Designing a nanobody against lysozyme

The target is lysozyme: MNIVDLIALFEGYRARAYHCSEGYPTIGYGKKLGPKGAPLDFYQLEVSERVAKFWLEEDIRELAPVANTLCPGLDGVRHGALISMVYQMGERGVKKFKKMLSALAAGDWQRAHDEALDSVWANQTPHRAQKTAIMLLTGEWPA

The starting nanobody, numbered sequentially along its chain: DVQLQASGGGSVQAGGSLRLSCVASQNLRNLLPMGWYRQVPGSQRERVALIDDDFALYAGSVEGRFTISRDNAKNSIYLQMNNLKPEDSAVYYCRAWGKNSYWGQGTQVTVSS

Modelled complex:
Amino acid sequence: MNIVDLIALFEGYRARAYHCSEGYPTIGYGKKLGPKGAPLDFYQLEVSERVAKFWLEEDIRELAPVANTLCPGLDGVRHGALISMVYQMGERGVKKFKKMLSALAAGDWQRAHDEALDSVWANQTPHRAQKTAIMLLTGEWPA
Amino acid sequence: DVQLQASGGGSVQAGGSLRLSCVASQNLRNLLPMGWYRQVPGSQRERVALIDDDFALYAGSVEGRFTISRDNAKNSIYLQMNNLKPEDSAVYYCRAWGKNSYWGQGTQVTVSS
């Protein structure tokens, strides 16, 4: 498993535009199309799964350096966990996880797991948060 | 120092069931998440299941057949293994992460055709 496959699983594929849980017009594997609350009528397009996957790969490539800036020197699995969080909530959102990021920098994997789950994010998306926190703890993909 | 003691291994025919137990020397609240790993000679240990509070993860090869559970009062986690296959034969280990990674002694599971 790799980070592209994991995020594709978390986001799911939609061929046509929809509003995500935060109210953003969204398509494919969770790609935001415009501002919060924008009418879906403005997004009369359809994307194949193959093209949506390519968009996801490109977006992840751009987010990898962002995740590395948040916590440099992580292994691939933990770096992937940060990429997934940035894809979901943006860099600014992940920066609010001060205690989690501090724990990751110190190699305190148990504390990073605990701090990630002590969040509104974990209450709103519990299965995604739980799998992500286990990646932070174990350095293993959630099989 | 944390001690984990795994038990419940044995020999069983294909299609049979076994239940593994792992007793911890301290409160499970201080040890969760915990997991079960297995190892075939010449291979790396692989994660079979993990329990984190009420959340459980399973390896694809065992999903639907194995169930991980916990009993905080007995400081124990369990692995219920149903519909066993010869490829499930391995030494099984319980594990906790905590501050330091802790491993139990292995318990052998052997599944005959």
């Amino acid at each position: 498993m790799n980070i592209v496959d994991l995020i594709a699983l978390f986001e799911g594929y939609r061929a046509r535009a929809y509003h995500c849980s935060e109210g953003y017009p969204t398509i494919g594997y969770g790609k935001k199309l415009g501002p919060k609350g924008a009418p879906l009528d403005f997004y009369q397009l359809e994307v194949s799964e193959r093209v949506a996957k390519f968009w996801l790969e490109e977006d992840i490539r751009e987010l990898a350096p962002v995740a590395n800036t948040l916590c440099p020197g992580l292994d691939g699995v933990r770096h992937g966990a940060l990429i997934s969080m940035v894809y979901q909530m943006g860099e600014r959102g992940v920066k609010k996880f001060k205690k989690m990021l501090s724990a990751l920098a110190a190699g305190d994997w148990q504390r990073a797991h605990d701090e990630a789950l002590d969040s509104v994010w974990a209450n709103q998306t519990p299965h995604r948060a739980q799998k992500t926190a286990i990646m932070l703890l174990t350095g293993e993909w959630p099989a | 120092d944390v001690q984990l003691q795994a038990s419940g291994g044995g020999s069983v025919q294909a299609g049979g069931s076994l239940r593994l137990s792992c007793v911890a020397s301290q409160n499970l609240r201080n040890l969760l998440p915990m997991g079960w790993y297995r190892q075939v000679p010449g291979s790396q240990r692989e994660r079979v299941a993990l329990i984190d509070d009420d959340f459980a993860l399973y390896a694809g090869s065992v999903e639907g057949r194995f169930t991980i559970s916990r009993d905080n009062a007995k400081n124990s986690i369990y692995l219920q293994m149903n519909n066993l296959k010869p490829e499930d034969s391995a030494v099984y280990y319980c594990r906790a992460w905590g501050k330091n990674s802790y491993w139990g002694q292995g318990t052998q599971v052997t599944v005959s055709s």

All structures and binding effects described here are computed predictions, and none comes from a measurement.

1. Our calculations indicate that L31->F + P33->A, both in CDR1, favors complex formation relative to the starting design. Position 31 makes no steady contact with either side chain. P33 packs against the target's H113 and L137, whereas A33 only grazes L137. The binder's L32 now packs on target residues Q110, H113 and L137, while its G98 loses a backbone hydrogen bond to Q110. Removing the proline may let the loop present L32 better, though the two mutations are not tested apart. This variant becomes the reference, the best design so far, on which the next variant is built and against which it is judged.

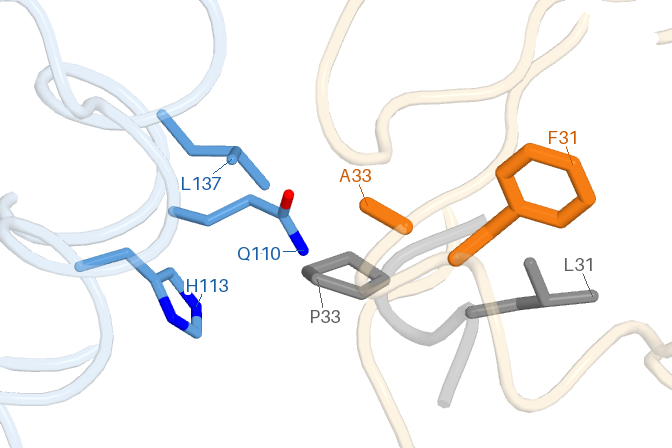
L31->F + P33->A near target residues Q110, H113 and L137, with old side chains in gray, new ones in orange and the target's residues in blue. The close-ups each come from a single predicted structure, whose polar contacts are dashed; the text counts only contacts that most of the models share.

2. The mutations L32->T + L50->V + D52->Y + F55->Y severely compromise predicted affinity. The variant has no reliable docked position, so we can only read what the reference stands to lose. Besides the L32 contacts, its CDR2 residues L50, D52 and F55 all pack on the target's I134. D52 also hydrogen bonds to the target's H113 and Q130, and F55 reaches H127, Q130 and K131. Smaller side chains at 32 and 50 and larger ones at 52 and 55 may spoil this fit, but no single mutation can be blamed.

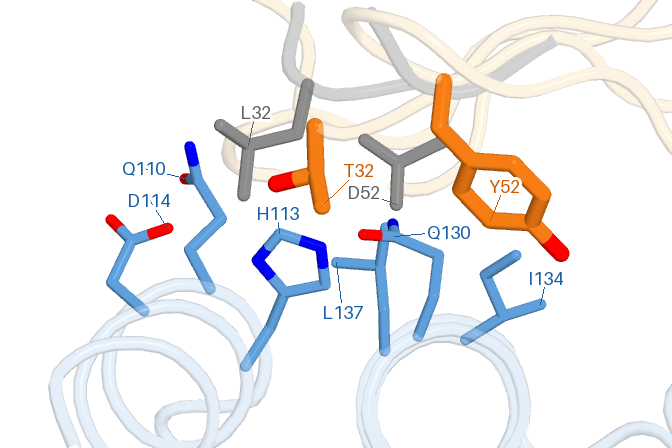
L32->T and D52->Y laid onto the reference pose, beside target residues Q110, H113, Q130, I134 and L137.

3. Following L32->T + D52->T + W97->K + G98->H, the modelled complex is far less stable. Again no trustworthy pose emerges. In the reference, W97 of CDR3 lies against the target's L137 and T138, and G98 just brushes Q110. Lysine would replace a broad aromatic face with a flexible, charged chain, a plausible cost on top of disturbing positions 32 and 52.

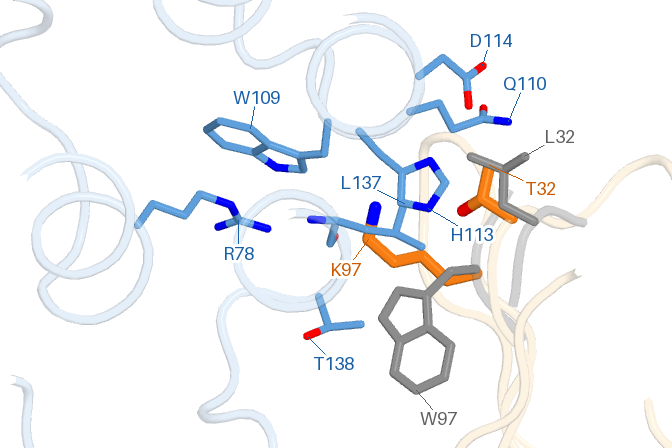
L32->T and W97->K superimposed on the reference pose, with target residues Q110, H113, L137 and T138.

4. The N30->L + L32->Y variant is predicted to engage the target less strongly than the reference does. Position 30 loses a marginal contact with the target's Q110. Y32 keeps Q110 and L137 but touches D114 in place of H113, and the backbone hydrogen bond to Q110 passes from the binder's K99 to G98. Tyrosine may be too bulky to sit where leucine does, although N30->L could contribute.

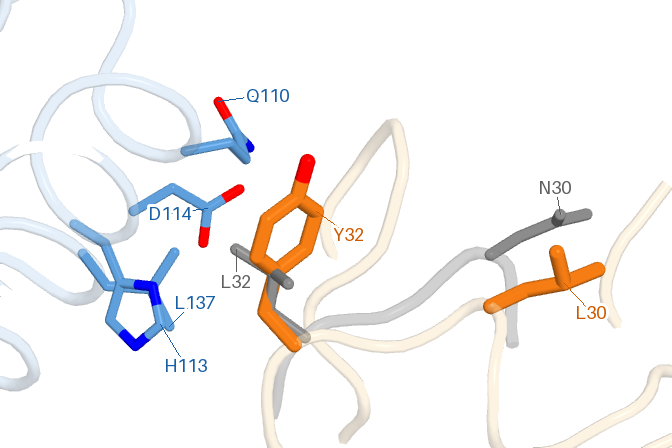
N30->L + L32->Y with target residues Q110, H113, D114 and L137.

5. Our calculations indicate that L32->V favors complex formation. Valine packs on the same target residues as leucine, Q110, H113 and L137, so the contacts alone do not explain the gain. One possibility is that a short, branched hydrophobic side chain fills the space with less strain and gives up less freedom on binding. V32 is carried into the new reference.

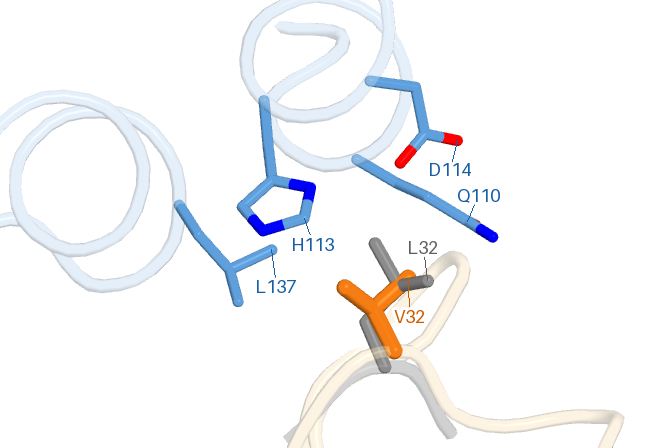
L32->V with target residues Q110, H113, D114 and L137.

6. The CDR2 mutations D54->T + L57->E compromise predicted affinity. D54 has no steady contact, and T54 barely reaches the target's Q130. L57 packs on the target's K131, I134 and P142, whereas E57 packs on the terminal A143 and hydrogen bonds to its backbone. Elsewhere, the binder's V32 and D52 lose their packing and hydrogen bond, respectively, with H113, and framework residue R47 loses a hydrogen bond to the backbone of P142. Losses this scattered suggest that the whole binder shifts a little.

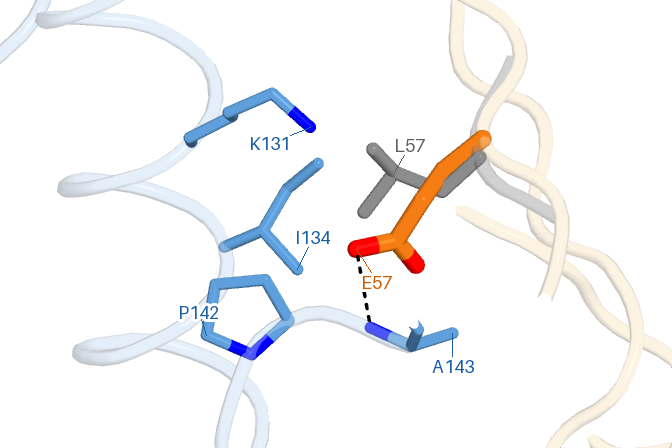
L57->E with target residues K131, I134, P142 and A143.

7. Following R95->G, the modelled complex is far less stable. In the reference, R95 of CDR3 forms a salt bridge with the target's E140, the loop residue that framework residues Y37 and R47 engage in the starting design. With glycine, no convincing pose is found. This single mutation suggests that the charge pair is an anchor, though glycine may also loosen the base of CDR3.

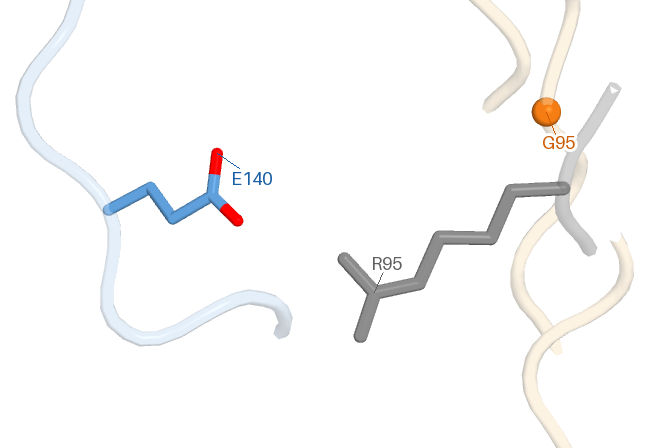
R95->G with target residue E140.

8. The V32->L + F55->L + W97->Y + K99->R variant is predicted to engage the target far less strongly than the reference does. L32, Y97 and R99 keep the partners of the residues they replace, and D52 gains a backbone hydrogen bond to the target's Q130. L55, however, packs only on Q130, giving up H127, K131 and I134. The missing ring is the most visible loss, but the variant also undoes the favorable L32->V and shrinks the aromatic at 97.

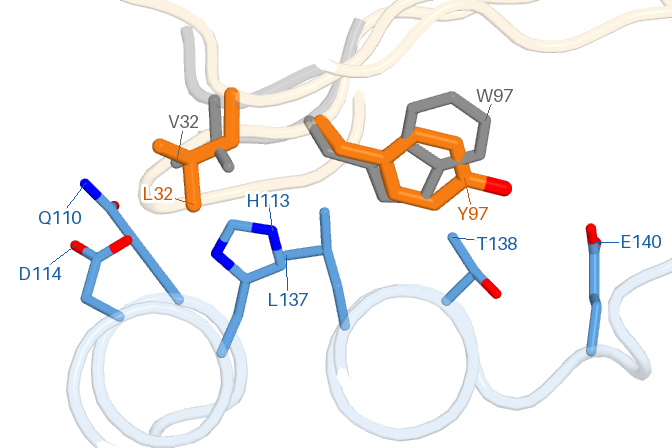
V32->L and W97->Y with target residues Q110, H113, L137 and T138.

9. Our calculations indicate that A33->Y + F55->L + L57->Q + G98->M strongly disfavors complex formation. The binder cannot be placed with any certainty. A33 and G98 are tiny residues that skim the target's L137 and Q110, respectively, so large replacements may crowd the interface. At the same time, positions 55 and 57 lose the side chains that pack on the target's K131 and I134. Either effect could account for the result.

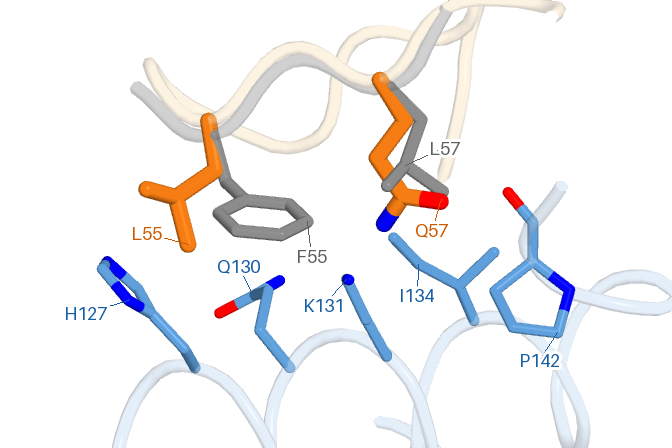
F55->L and L57->Q laid onto the reference pose, with target residues H127, Q130, K131, I134 and P142.

10. The L57->E mutation on its own leaves predicted affinity about the same. Leucine's packing on the target's K131, I134 and P142 gives way to a salt bridge with K131 and packing on A143, and the binder's R47 again loses its hydrogen bond to the P142 backbone. The new charge pair seems roughly to repay these losses. By comparison, the decline in variant 6 points to D54->T, at least alongside E57. The reference keeps L57.

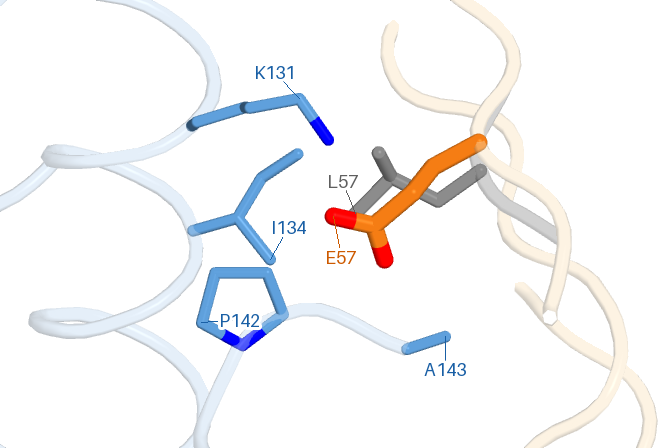
L57->E beside target residues K131, I134, P142 and A143.

11. Following F55->W + K99->R, the modelled complex is less stable. R99 preserves the hydrogen bond to the target's Q110, as expected of a bond made by the backbone. W55 packs on Q130 and I134 but misses H127 and K131, and the binder's L57 comes away from I134. The larger ring probably fits less well and disturbs its neighbor, though K99->R is not tested alone.

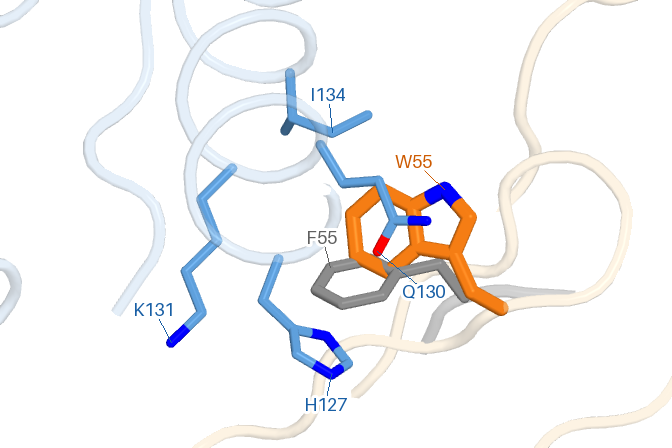
F55->W with target residues H127, Q130, K131 and I134.

12. The V32->I + F55->I + L57->I + G98->N variant is predicted to engage the target far less strongly than the reference does. I32 keeps valine's partners, and N98 only brushes the target's Q110 and L137. The clear losses are in CDR2. I55 retains just Q130, through packing and a backbone hydrogen bond, and I57 retains just I134. The target's H127, K131 and P142 are no longer covered by these residues, so hydrophobic character without the matching shape appears insufficient.

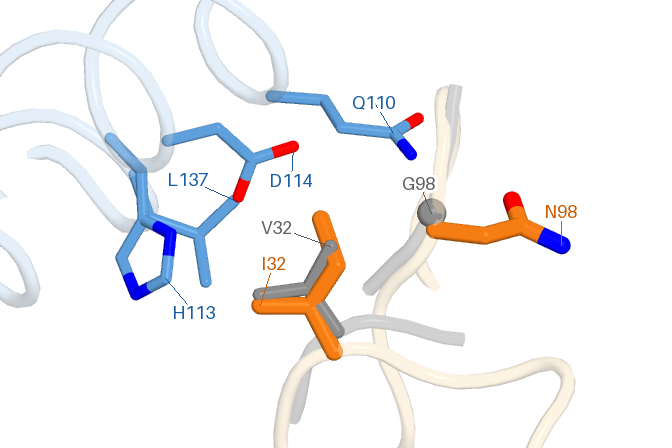
V32->I and G98->N with target residues Q110, H113, D114 and L137.

13. Our calculations indicate that A33->E + D52->Q strongly disfavors complex formation. No dependable pose is obtained. Glutamate would bring a charge close to the target's hydrophobic L137. Glutamine is longer than aspartate and uncharged, and may be unable to reproduce the hydrogen bonds from D52 to the target's H113 and Q130. The two effects cannot be separated.

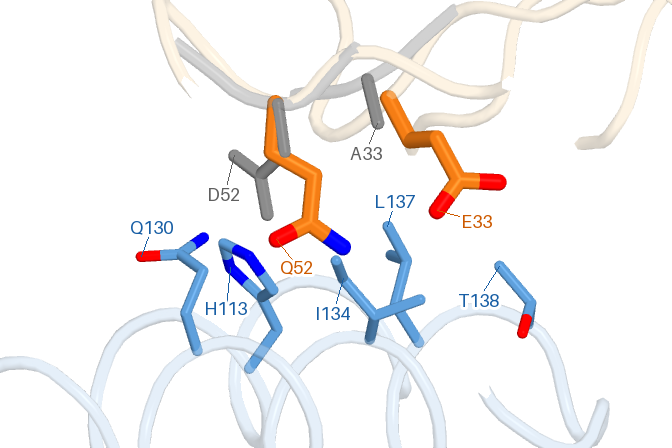
A33->E + D52->Q superimposed on the reference pose, with target residues H113, Q130, I134 and L137.

14. The F55->H mutation severely compromises predicted affinity. H55 packs on the target's Q130 and makes a backbone hydrogen bond to it, but loses H127, K131 and I134. New packing between the binder's D52 and H113 does not make up for this. Here position 55 changes alone, and a smaller, more polar ring is evidently a poor substitute. Leucine and isoleucine retreat to Q130 in the same way, which suggests that phenylalanine's size and flat, nonpolar face both matter.

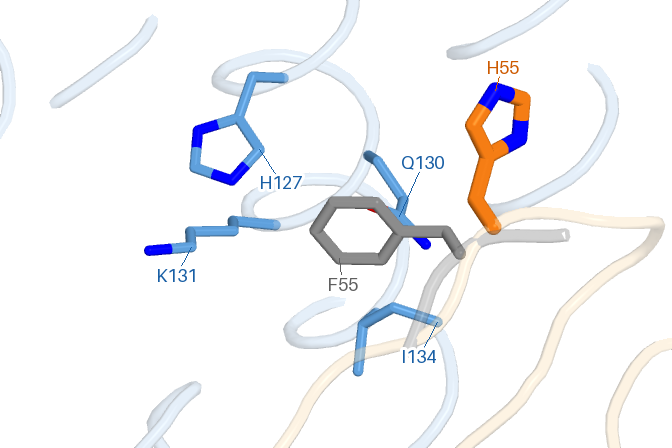
F55->H with target residues H127, Q130, K131 and I134.

15. Following V32->H + D52->N + L57->T + W97->L, the modelled complex is far less stable. The variant finds no reliable pose. It makes positions 32 and 57 polar, removes the charge at 52, and takes away the large ring that lies on the target's L137 and T138. With so much of the interface altered, we cannot tell whether a mild change such as D52->N would be tolerated alone.

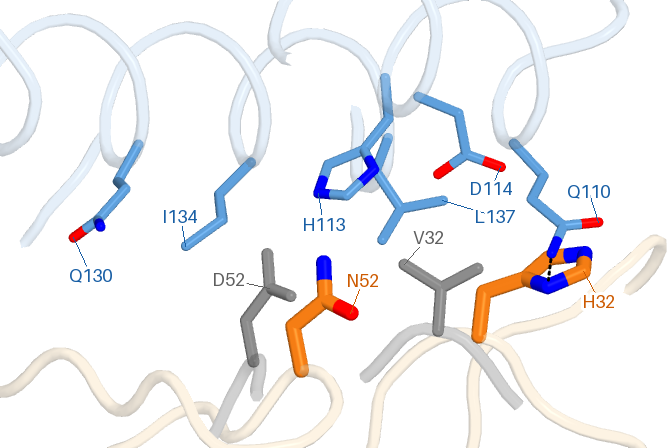
V32->H and D52->N with target residues Q110, H113, Q130, I134 and L137.

16. The N30->R + D53->G + A56->T + L57->E variant is predicted to engage the target more strongly than the reference does. Positions 30, 53 and 56 make no steady contact before or after. E57 gives up leucine's contact with the target's I134, but forms a salt bridge with K131, packs on P142 and A143, and hydrogen bonds to the A143 backbone. The binder's R47 loses its hydrogen bonds to the backbones of W141 and P142. Since L57->E alone is about neutral, the gain seems to need at least one of the other mutations, perhaps through a change in CDR2 shape that seats E57 better. All four are carried forward.

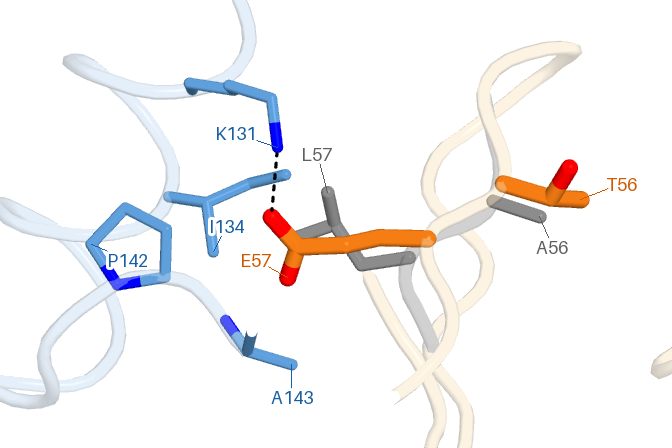
A56->T and L57->E with target residues K131, I134, P142 and A143.

Variant 16 is the best design overall. It carries N30->R + L31->F + L32->V + P33->A + D53->G + A56->T + L57->E, and is predicted to bind far better than the starting nanobody, with a confidently modelled interface.

Its sequence is: DVQLQASGGGSVQAGGSLRLSCVASQNLRRFVAMGWYRQVPGSQRERVALIDGDFTEYAGSVEGRFTISRDNAKNSIYLQMNNLKPEDSAVYYCRAWGKNSYWGQGTQVTVSS

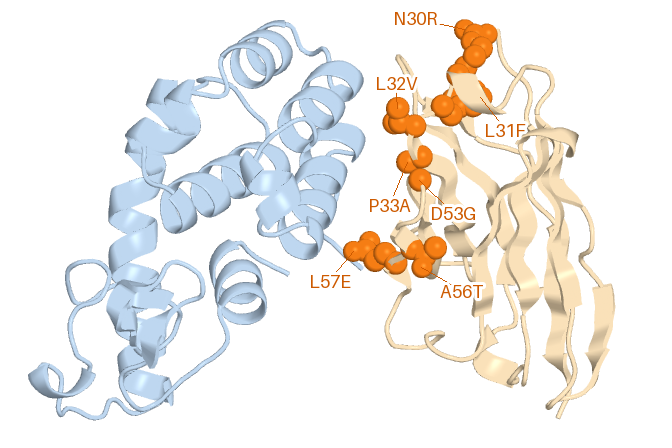
The whole final complex, with the target in pale blue, the binder in pale orange and the side chains that differ from the start as orange spheres.

On this target, the predictions favor a binder that covers the helical surface formed by Q110, H113, H127, Q130, K131, I134, L137 and T138, and holds the tail from E140 to A143 with charged and polar groups. On the helices, they favor a compact hydrophobic side chain at binder position 32, with valine the best tried, and phenylalanine at 55 against the target's H127, Q130 and I134. The best design also keeps L50 on I134, W97 on L137 and T138, D52 hydrogen bonded to H113 and Q130, and the K99 backbone bonded to Q110, though none of these binder residues is mutated alone.

At the tail, the predictions favor arginine at binder position 95, joined by R47 and Y37 around the target's E140. Position 57 accepts either leucine for packing or glutamate to pair with the target's K131, and glutamate comes out ahead when accompanied by the mutations at 30, 53 and 56.

The clearest things to avoid are losing R95 and replacing F55. On the weaker evidence of combined mutations, the predictions also argue against bulky or polar side chains at 32, large or charged ones at 33, anything larger than glycine at 98, and substitutions at 52, 54 and 97.